# Mutating a minibinder against a clostridial DUF2442 domain-containing protein

The target is a DUF2442 domain-containing protein from Clostridia.

Target sequence: MIHMVPRPKEVKALEDYCLQVFFENGETKIYDMSALLEMPFYSKLKNKSLFNTVKVKDITLEWATGQDICPDELYNNSRSF

Starting binder sequence: QIFSDEIYEEIRRYLREEVGNPAVISMRTFSRIINEVLEEFGYPPIDSESLISRIKREVLRVMEEEARRQ

Folding the sequences together gives this model.
Amino acid sequence: MIHMVPRPKEVKALEDYCLQVFFENGETKIYDMSALLEMPFYSKLKNKSLFNTVKVKDITLEWATGQDICPDELYNNSRSF
Amino acid sequence: QIFSDEIYEEIRRYLREEVGNPAVISMRTFSRIINEVLEEFGYPPIDSESLISRIKREVLRVMEEEARRQ
């Protein structure tokens, strides 16, 4: 609500459905999408061409097919690079 | 509640079936889901962040209560 997690400023899709995320506070973290890809909402991103469309949009990440991810989830549940 | 129980339950059904863990989707995606359900019931879309947040809170409260009983 008032307390905001760091925003992503850059993202790179890695092999094995991980994302390398560069945050505005200087941190680089790895977010593993494997569990989310089992959800129907995200499942088309198993297609690597679609997975690789991820980009920073506003305060989080978005794929070309319209999916995004909660900023708190992205930051709090990613691991240090 | 702002809308009928039937509308809130349809939003919950979508989240259970399509998302599983609604904590992973953004407020923007939650708003889109709410408005898609509203459209199905013949309502115009809402774009008030406070109203969307209230609907989200009411939807999730019931889902969280159900999860605790499991």

All structures and binding effects described here are computed predictions, not measurements.

## Glu18Ala+Val24Ile

What happens when the binder's Glu18 shrinks to alanine and its loop residue Val24 grows to isoleucine?

The candidate ranks lower than the starting sequence, which remains the working design. Ala18 keeps a main-chain hydrogen bond with target Phe41, as Ile24 does with target Cys70. Like valine, Ile24 rests against target Leu36, Tyr42 and Glu73, though it loses Met39. Binder Arg28 gains a salt bridge with target Asp68. These small shifts do not explain the decline.

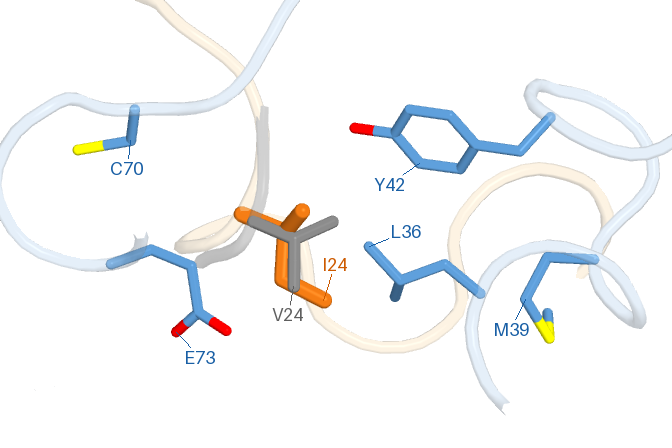
Val24Ile beside target Leu36, Met39, Tyr42, Cys70 and Glu73, with the old side chain gray, the new one orange and target residues blue. Only one of the repeated predictions is pictured each time, with dashes for its possible hydrogen bonds; only those that persist from model to model count as bonds in the text.

## Tyr14Met+Val24Glu

How does the binder respond to methionine at position 14 of its first helix and glutamate at 24?

The pair is predicted to be strongly deleterious, and no reliable binding mode emerges. Binder Tyr14 only grazes target Phe41, whereas Val24 lies against target Leu36, Met39, Tyr42 and Glu73. A carboxylate among mostly nonpolar groups, beside another acid, is the likelier problem.

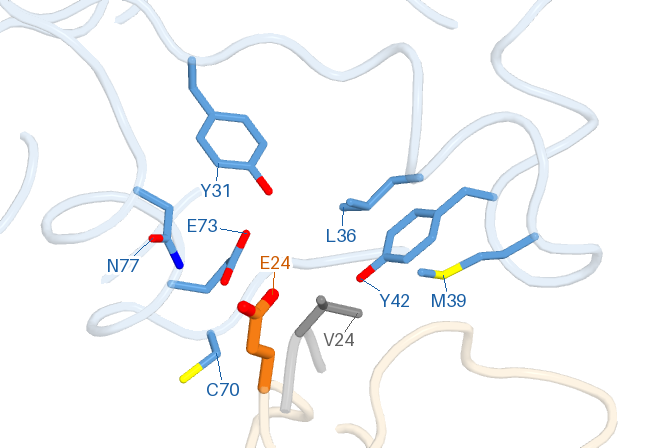
Val24Glu, laid onto the earlier design's pose, among target residues including Leu36, Tyr42 and Glu73.

## Glu18Arg+Val19Thr

What follows from reversing the charge at binder position 18 and placing threonine next door?

This candidate ranks far lower and cannot be placed confidently on the target. Both original residues engage target Phe41, Glu18 through its backbone and Val19 through packing. Threonine swaps one of valine's methyl groups for a hydroxyl, which may suit that aromatic ring poorly, although the arginine could also contribute.

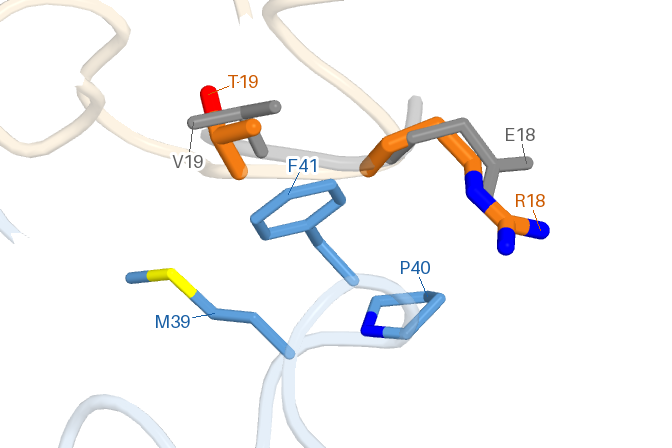
Glu18Arg+Val19Thr with target Met39, Pro40 and Phe41.

## Glu18Tyr+Val24Leu

How do tyrosine at binder position 18 and leucine at 24 compare with the originals?

They underperform badly in silico, leaving no trustworthy complex to inspect. Leucine is hydrophobic like valine but branches farther from the backbone, so it may fit awkwardly against target Leu36 and Tyr42. Its effect cannot be separated from that of the bulky tyrosine.

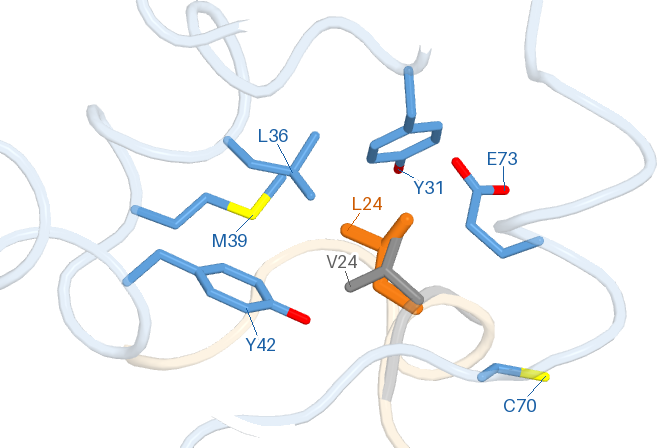
Val24Leu with target Tyr31, Leu36, Met39, Tyr42, Cys70 and Glu73.

## Glu18Asn+Met27Asp

What if the binder's first helix loses an acid at 18 while its second gains one at 27?

The combination is predicted to be beneficial and becomes the working design. Asn18 preserves the backbone hydrogen bond with target Phe41, and neither methionine nor aspartate at 27 has a consistent target partner. Binder Val24 even loses its packing with target Met39, so the contacts leave the gain unexplained.

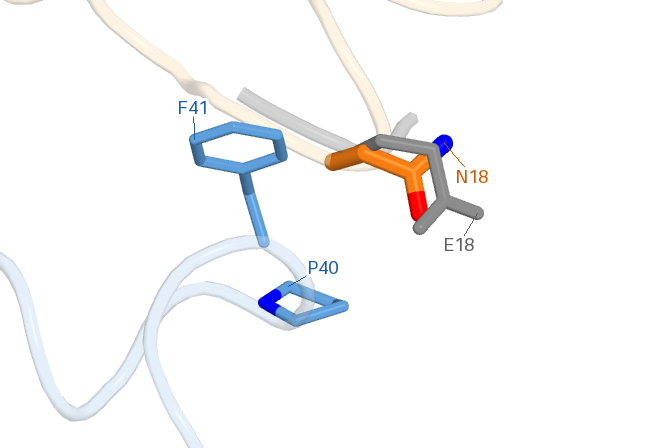
Glu18Asn next to target Pro40 and Phe41.

## Val19His+Ser26Tyr

What is the effect of putting rings at binder positions 19 and 26?

The modelled interaction gets much weaker, with no dependable docking arrangement. In the working design, Val19 leans on target Phe41, and Ser26 hydrogen-bonds to target Asp68 through both backbone and side chain. Tyrosine probably holds its hydroxyl too far out to replace serine's, while histidine brings bulk and polarity to a nonpolar contact.

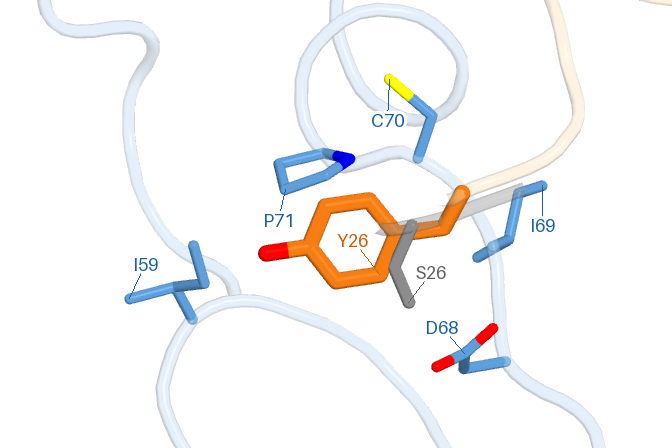
Ser26Tyr with target Ile59, Asp68, Ile69, Cys70 and Pro71.

## Val19Trp+Val24Leu

How does the binder fare when two interface valines become larger hydrophobic residues?

The mutations are predicted to be very harmful, and the binder's placement becomes uncertain. Tryptophan may crowd target Phe41, where Val19 normally sits, and leucine may disturb the fit against target Leu36 and Tyr42. Both candidates with Leu24 fare poorly, which casts suspicion on it without isolating it.

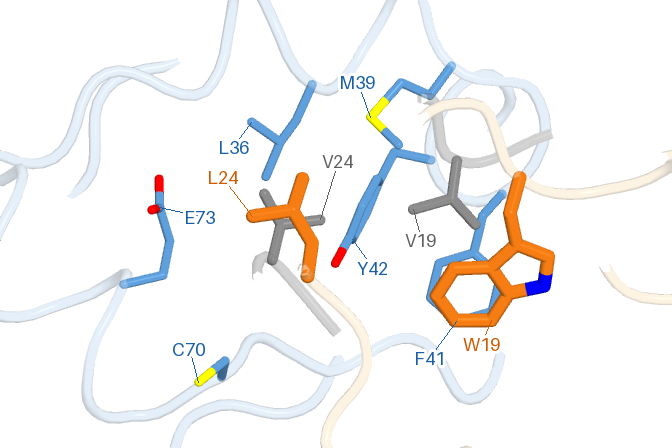
Val19Trp+Val24Leu with target Leu36, Met39, Phe41, Tyr42, Cys70 and Glu73.

## Asn21Ser+Val24Ile

What does isoleucine at 24 do when paired with serine at 21 in the same binder loop?

This candidate ranks higher, and both mutations are carried forward. Ile24 retains valine's contacts with target Leu36, Tyr42, Cys70 and Glu73 and also reaches Ile69, while binder Ile25 loosens from target Phe41. Position 21 makes no lasting target contact before or after. The added methylene at 24 may improve packing, but Val24Ile ranks lower alongside Glu18Ala, so any benefit seems to depend on the surrounding sequence.

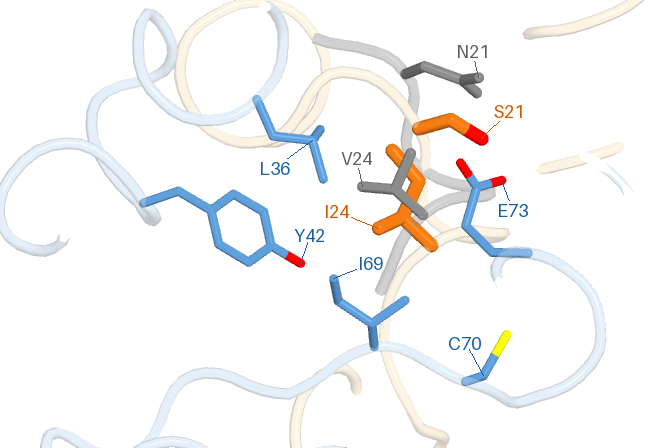
Asn21Ser+Val24Ile with target Leu36, Tyr42, Ile69, Cys70 and Glu73.

## Ala23Tyr+Ile25Tyr

What comes of flanking binder Ile24 with two tyrosines?

The modelled interaction gets weaker, so the working design stands. Tyr23, like alanine, only brushes target Cys70 and Glu73. Tyr25 exchanges several glancing contacts for packing against target Asp68. Elsewhere, binder Ile33 meets target Phe41, but binder Asn18 loses target Pro40. The rings may shift the interface without improving its fit.

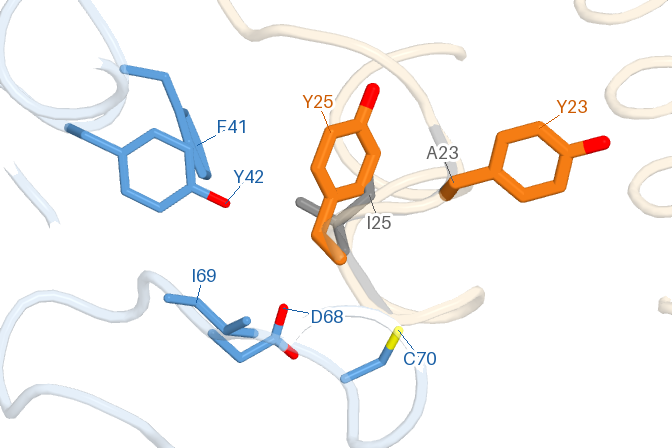
Ala23Tyr+Ile25Tyr with target Phe41, Tyr42, Asp68, Ile69 and Cys70.

## Glu17Arg+Arg28Gly

Does it matter if the binder gains an arginine at 17 and gives up the one at 28?

The exchange is predicted to be strongly deleterious. Either residue at 17 merely skims target Met39 and Pro40. Arg28, despite lying near the positive target Lys57, forms salt bridges with target Glu62 and Asp68, and glycine loses both. That loss, perhaps compounded by glycine's tendency to loosen helices, is the more plausible cause.

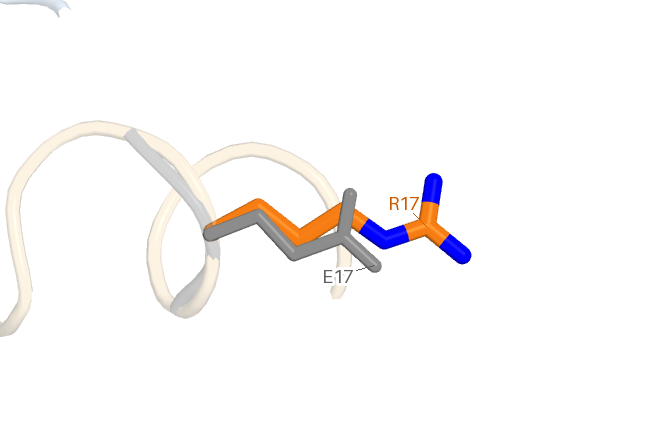
Glu17Arg, with no target residue near enough to be drawn.

## Ile25Val+Lys56Phe

What results from trimming binder Ile25 to valine and putting phenylalanine at 56 in the third helix?

The modelled interaction gets stronger, making this the working design. Val25 settles against target Phe41, which isoleucine only grazes, and Phe56 reaches target Met1, whereas lysine has no regular partner. Binder Asp27 now contacts target Met1 and hydrogen-bonds to target His3, and binder Ser26 packs against target Asp68. Binder Arg32 loses a hydrogen bond to the backbone of target Gly66. The added packing probably outweighs this, though neither mutation can be credited alone.

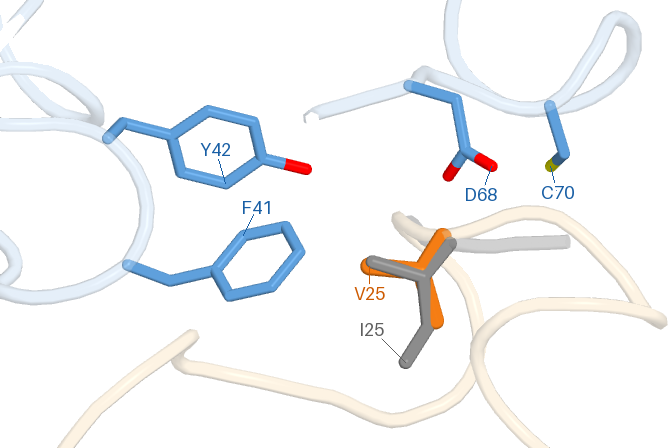
Ile25Val with target Phe41, Tyr42, Asp68 and Cys70.

## Ala23His+Ser53Glu

How do histidine at binder position 23 and glutamate at 53 affect the ranking?

They are predicted to be roughly neutral and are not adopted. His23 stays on the fringe of target Cys70 and Glu73, as alanine does. Glu53 makes fuller contact with target Met1 than serine, showing that an extra contact need not yield a better design.

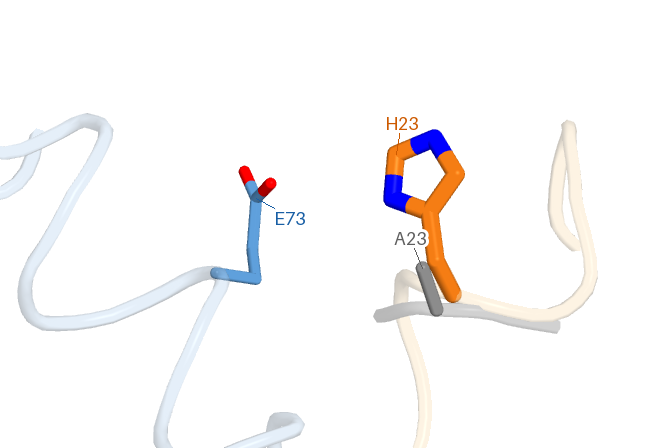
Ala23His near target Glu73.

## Val19Thr+Ile24Ala

What happens with threonine at binder position 19 and alanine at 24?

The candidate falls far below the working design in the ranking and has no convincing bound structure. Alanine probably cannot fill the space Ile24 occupies against target Leu36, Tyr42 and Glu73, and threonine again makes the contact with target Phe41 more polar. Either change, or both, could be responsible.

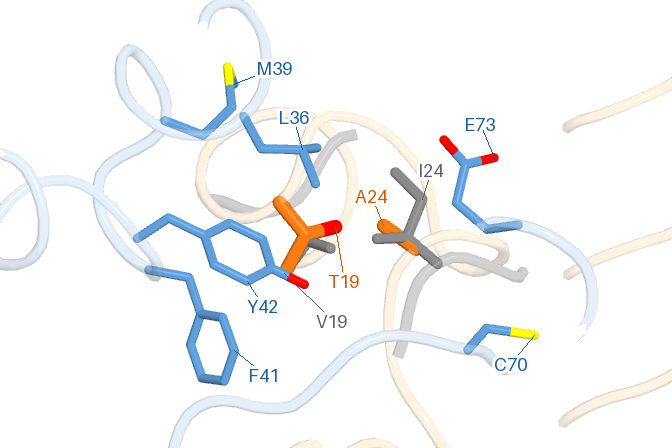
Val19Thr+Ile24Ala with target Leu36, Met39, Phe41, Tyr42, Cys70 and Glu73.

## Thr29Asp+Ser53Asp

What do aspartates do in place of the hydroxyl-bearing binder residues 29 and 53?

They are predicted to be very harmful, and the binder docks differently. Thr29 rests on target Phe41 and hydrogen-bonds to target Asp68, but Asp29 does neither. Asp53 also loses serine's faint contact with target Met1. Repulsion between binder Asp29 and target Asp68 is a reasonable explanation.

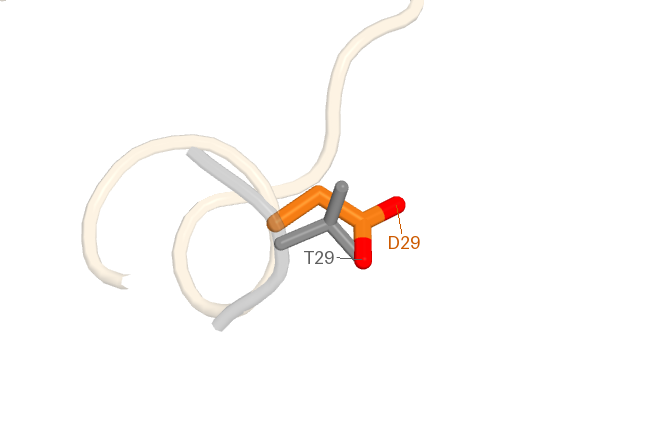
Thr29Asp, with the old binder laid onto the new pose and no target residue close enough to draw.

## Glu17Pro+Arg32Ser

How does the binder respond to proline at 17 and serine at 32, both in helices?

It underperforms severely in silico, with no well-defined pose. The original contacts are light: Glu17 with target Met39 and Pro40, and Arg32 with target Gly66. The cause may therefore be structural. Proline lacks a backbone amide hydrogen and could distort the helix just before binder Asn18 and Val19, which hold target Phe41.

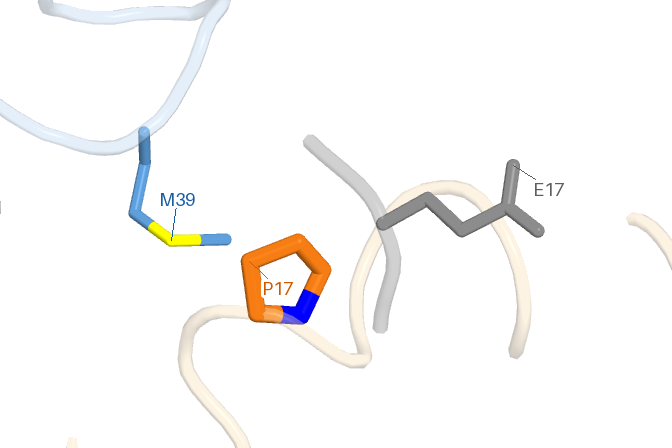
Glu17Pro, laid onto the earlier design's pose, near target Met39.

## Tyr14Met+Ser53Asn

What does methionine at binder position 14 do alongside asparagine at 53?

The pair is predicted to be harmless but no real help, and the working design is unchanged. Met14 gives up tyrosine's marginal contact with target Phe41. Asn53, unlike serine, packs against target Met1 and hydrogen-bonds to its backbone, while binder Arg28 regains a salt bridge with target Asp68. Tolerance of Met14 here suggests that glutamate is the main liability in Tyr14Met+Val24Glu.

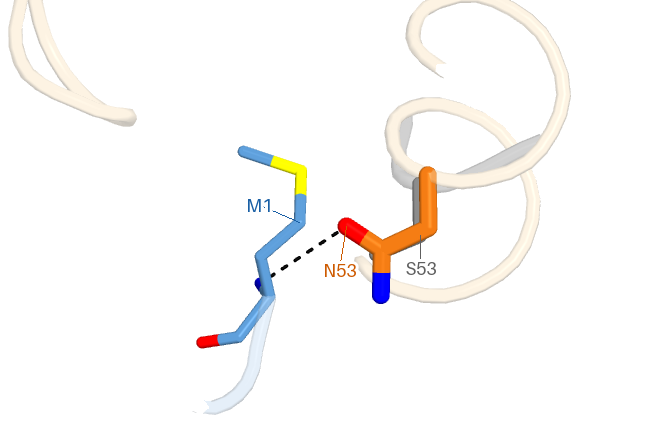
Ser53Asn beside target Met1.

## Glu18Asn+Asn21Ser+Val24Ile+Ile25Val+Met27Asp+Lys56Phe

The best design overall carries these six mutations. It ranks far above the starting binder, and its interface is predicted with confidence.

Final binder sequence: QIFSDEIYEEIRRYLRENVGSPAIVSDRTFSRIINEVLEEFGYPPIDSESLISRIFREVLRVMEEEARRQ

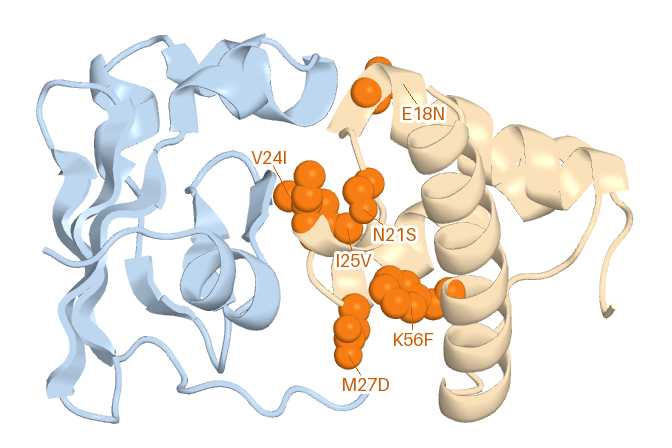
The whole final complex, with the target pale blue, the binder pale orange and side chains that differ from the start as orange spheres.

## What this target wants from a binder

The predictions favor compact, beta-branched side chains on the target's nonpolar surface. Binder Val19, Val25 and Thr29 gather around target Phe41, while binder Ile24 lies against target Leu36, Tyr42 and Glu73. Main-chain hydrogen bonds join binder Asn18 to target Phe41 and binder Ile24 to target Cys70.

The target's acids are best matched, in these models, by small hydroxyl groups and a positive charge: binder Ser26 and Thr29 for target Asp68, and binder Arg28 for target Glu62. At the target's amino terminus, the aromatic binder Phe56 covers Met1, and binder Asp27 hydrogen-bonds to target His3. Binder positions 14, 23 and 53 appear to allow some variation.

The predictions disfavor candidates with polar or bulky residues at binder position 19; glutamate, alanine or leucine at 24; tyrosine at 25 or 26; glycine at 28; aspartate at 29; or proline at 17. Because the mutations come in pairs, each of these single-position preferences remains an inference.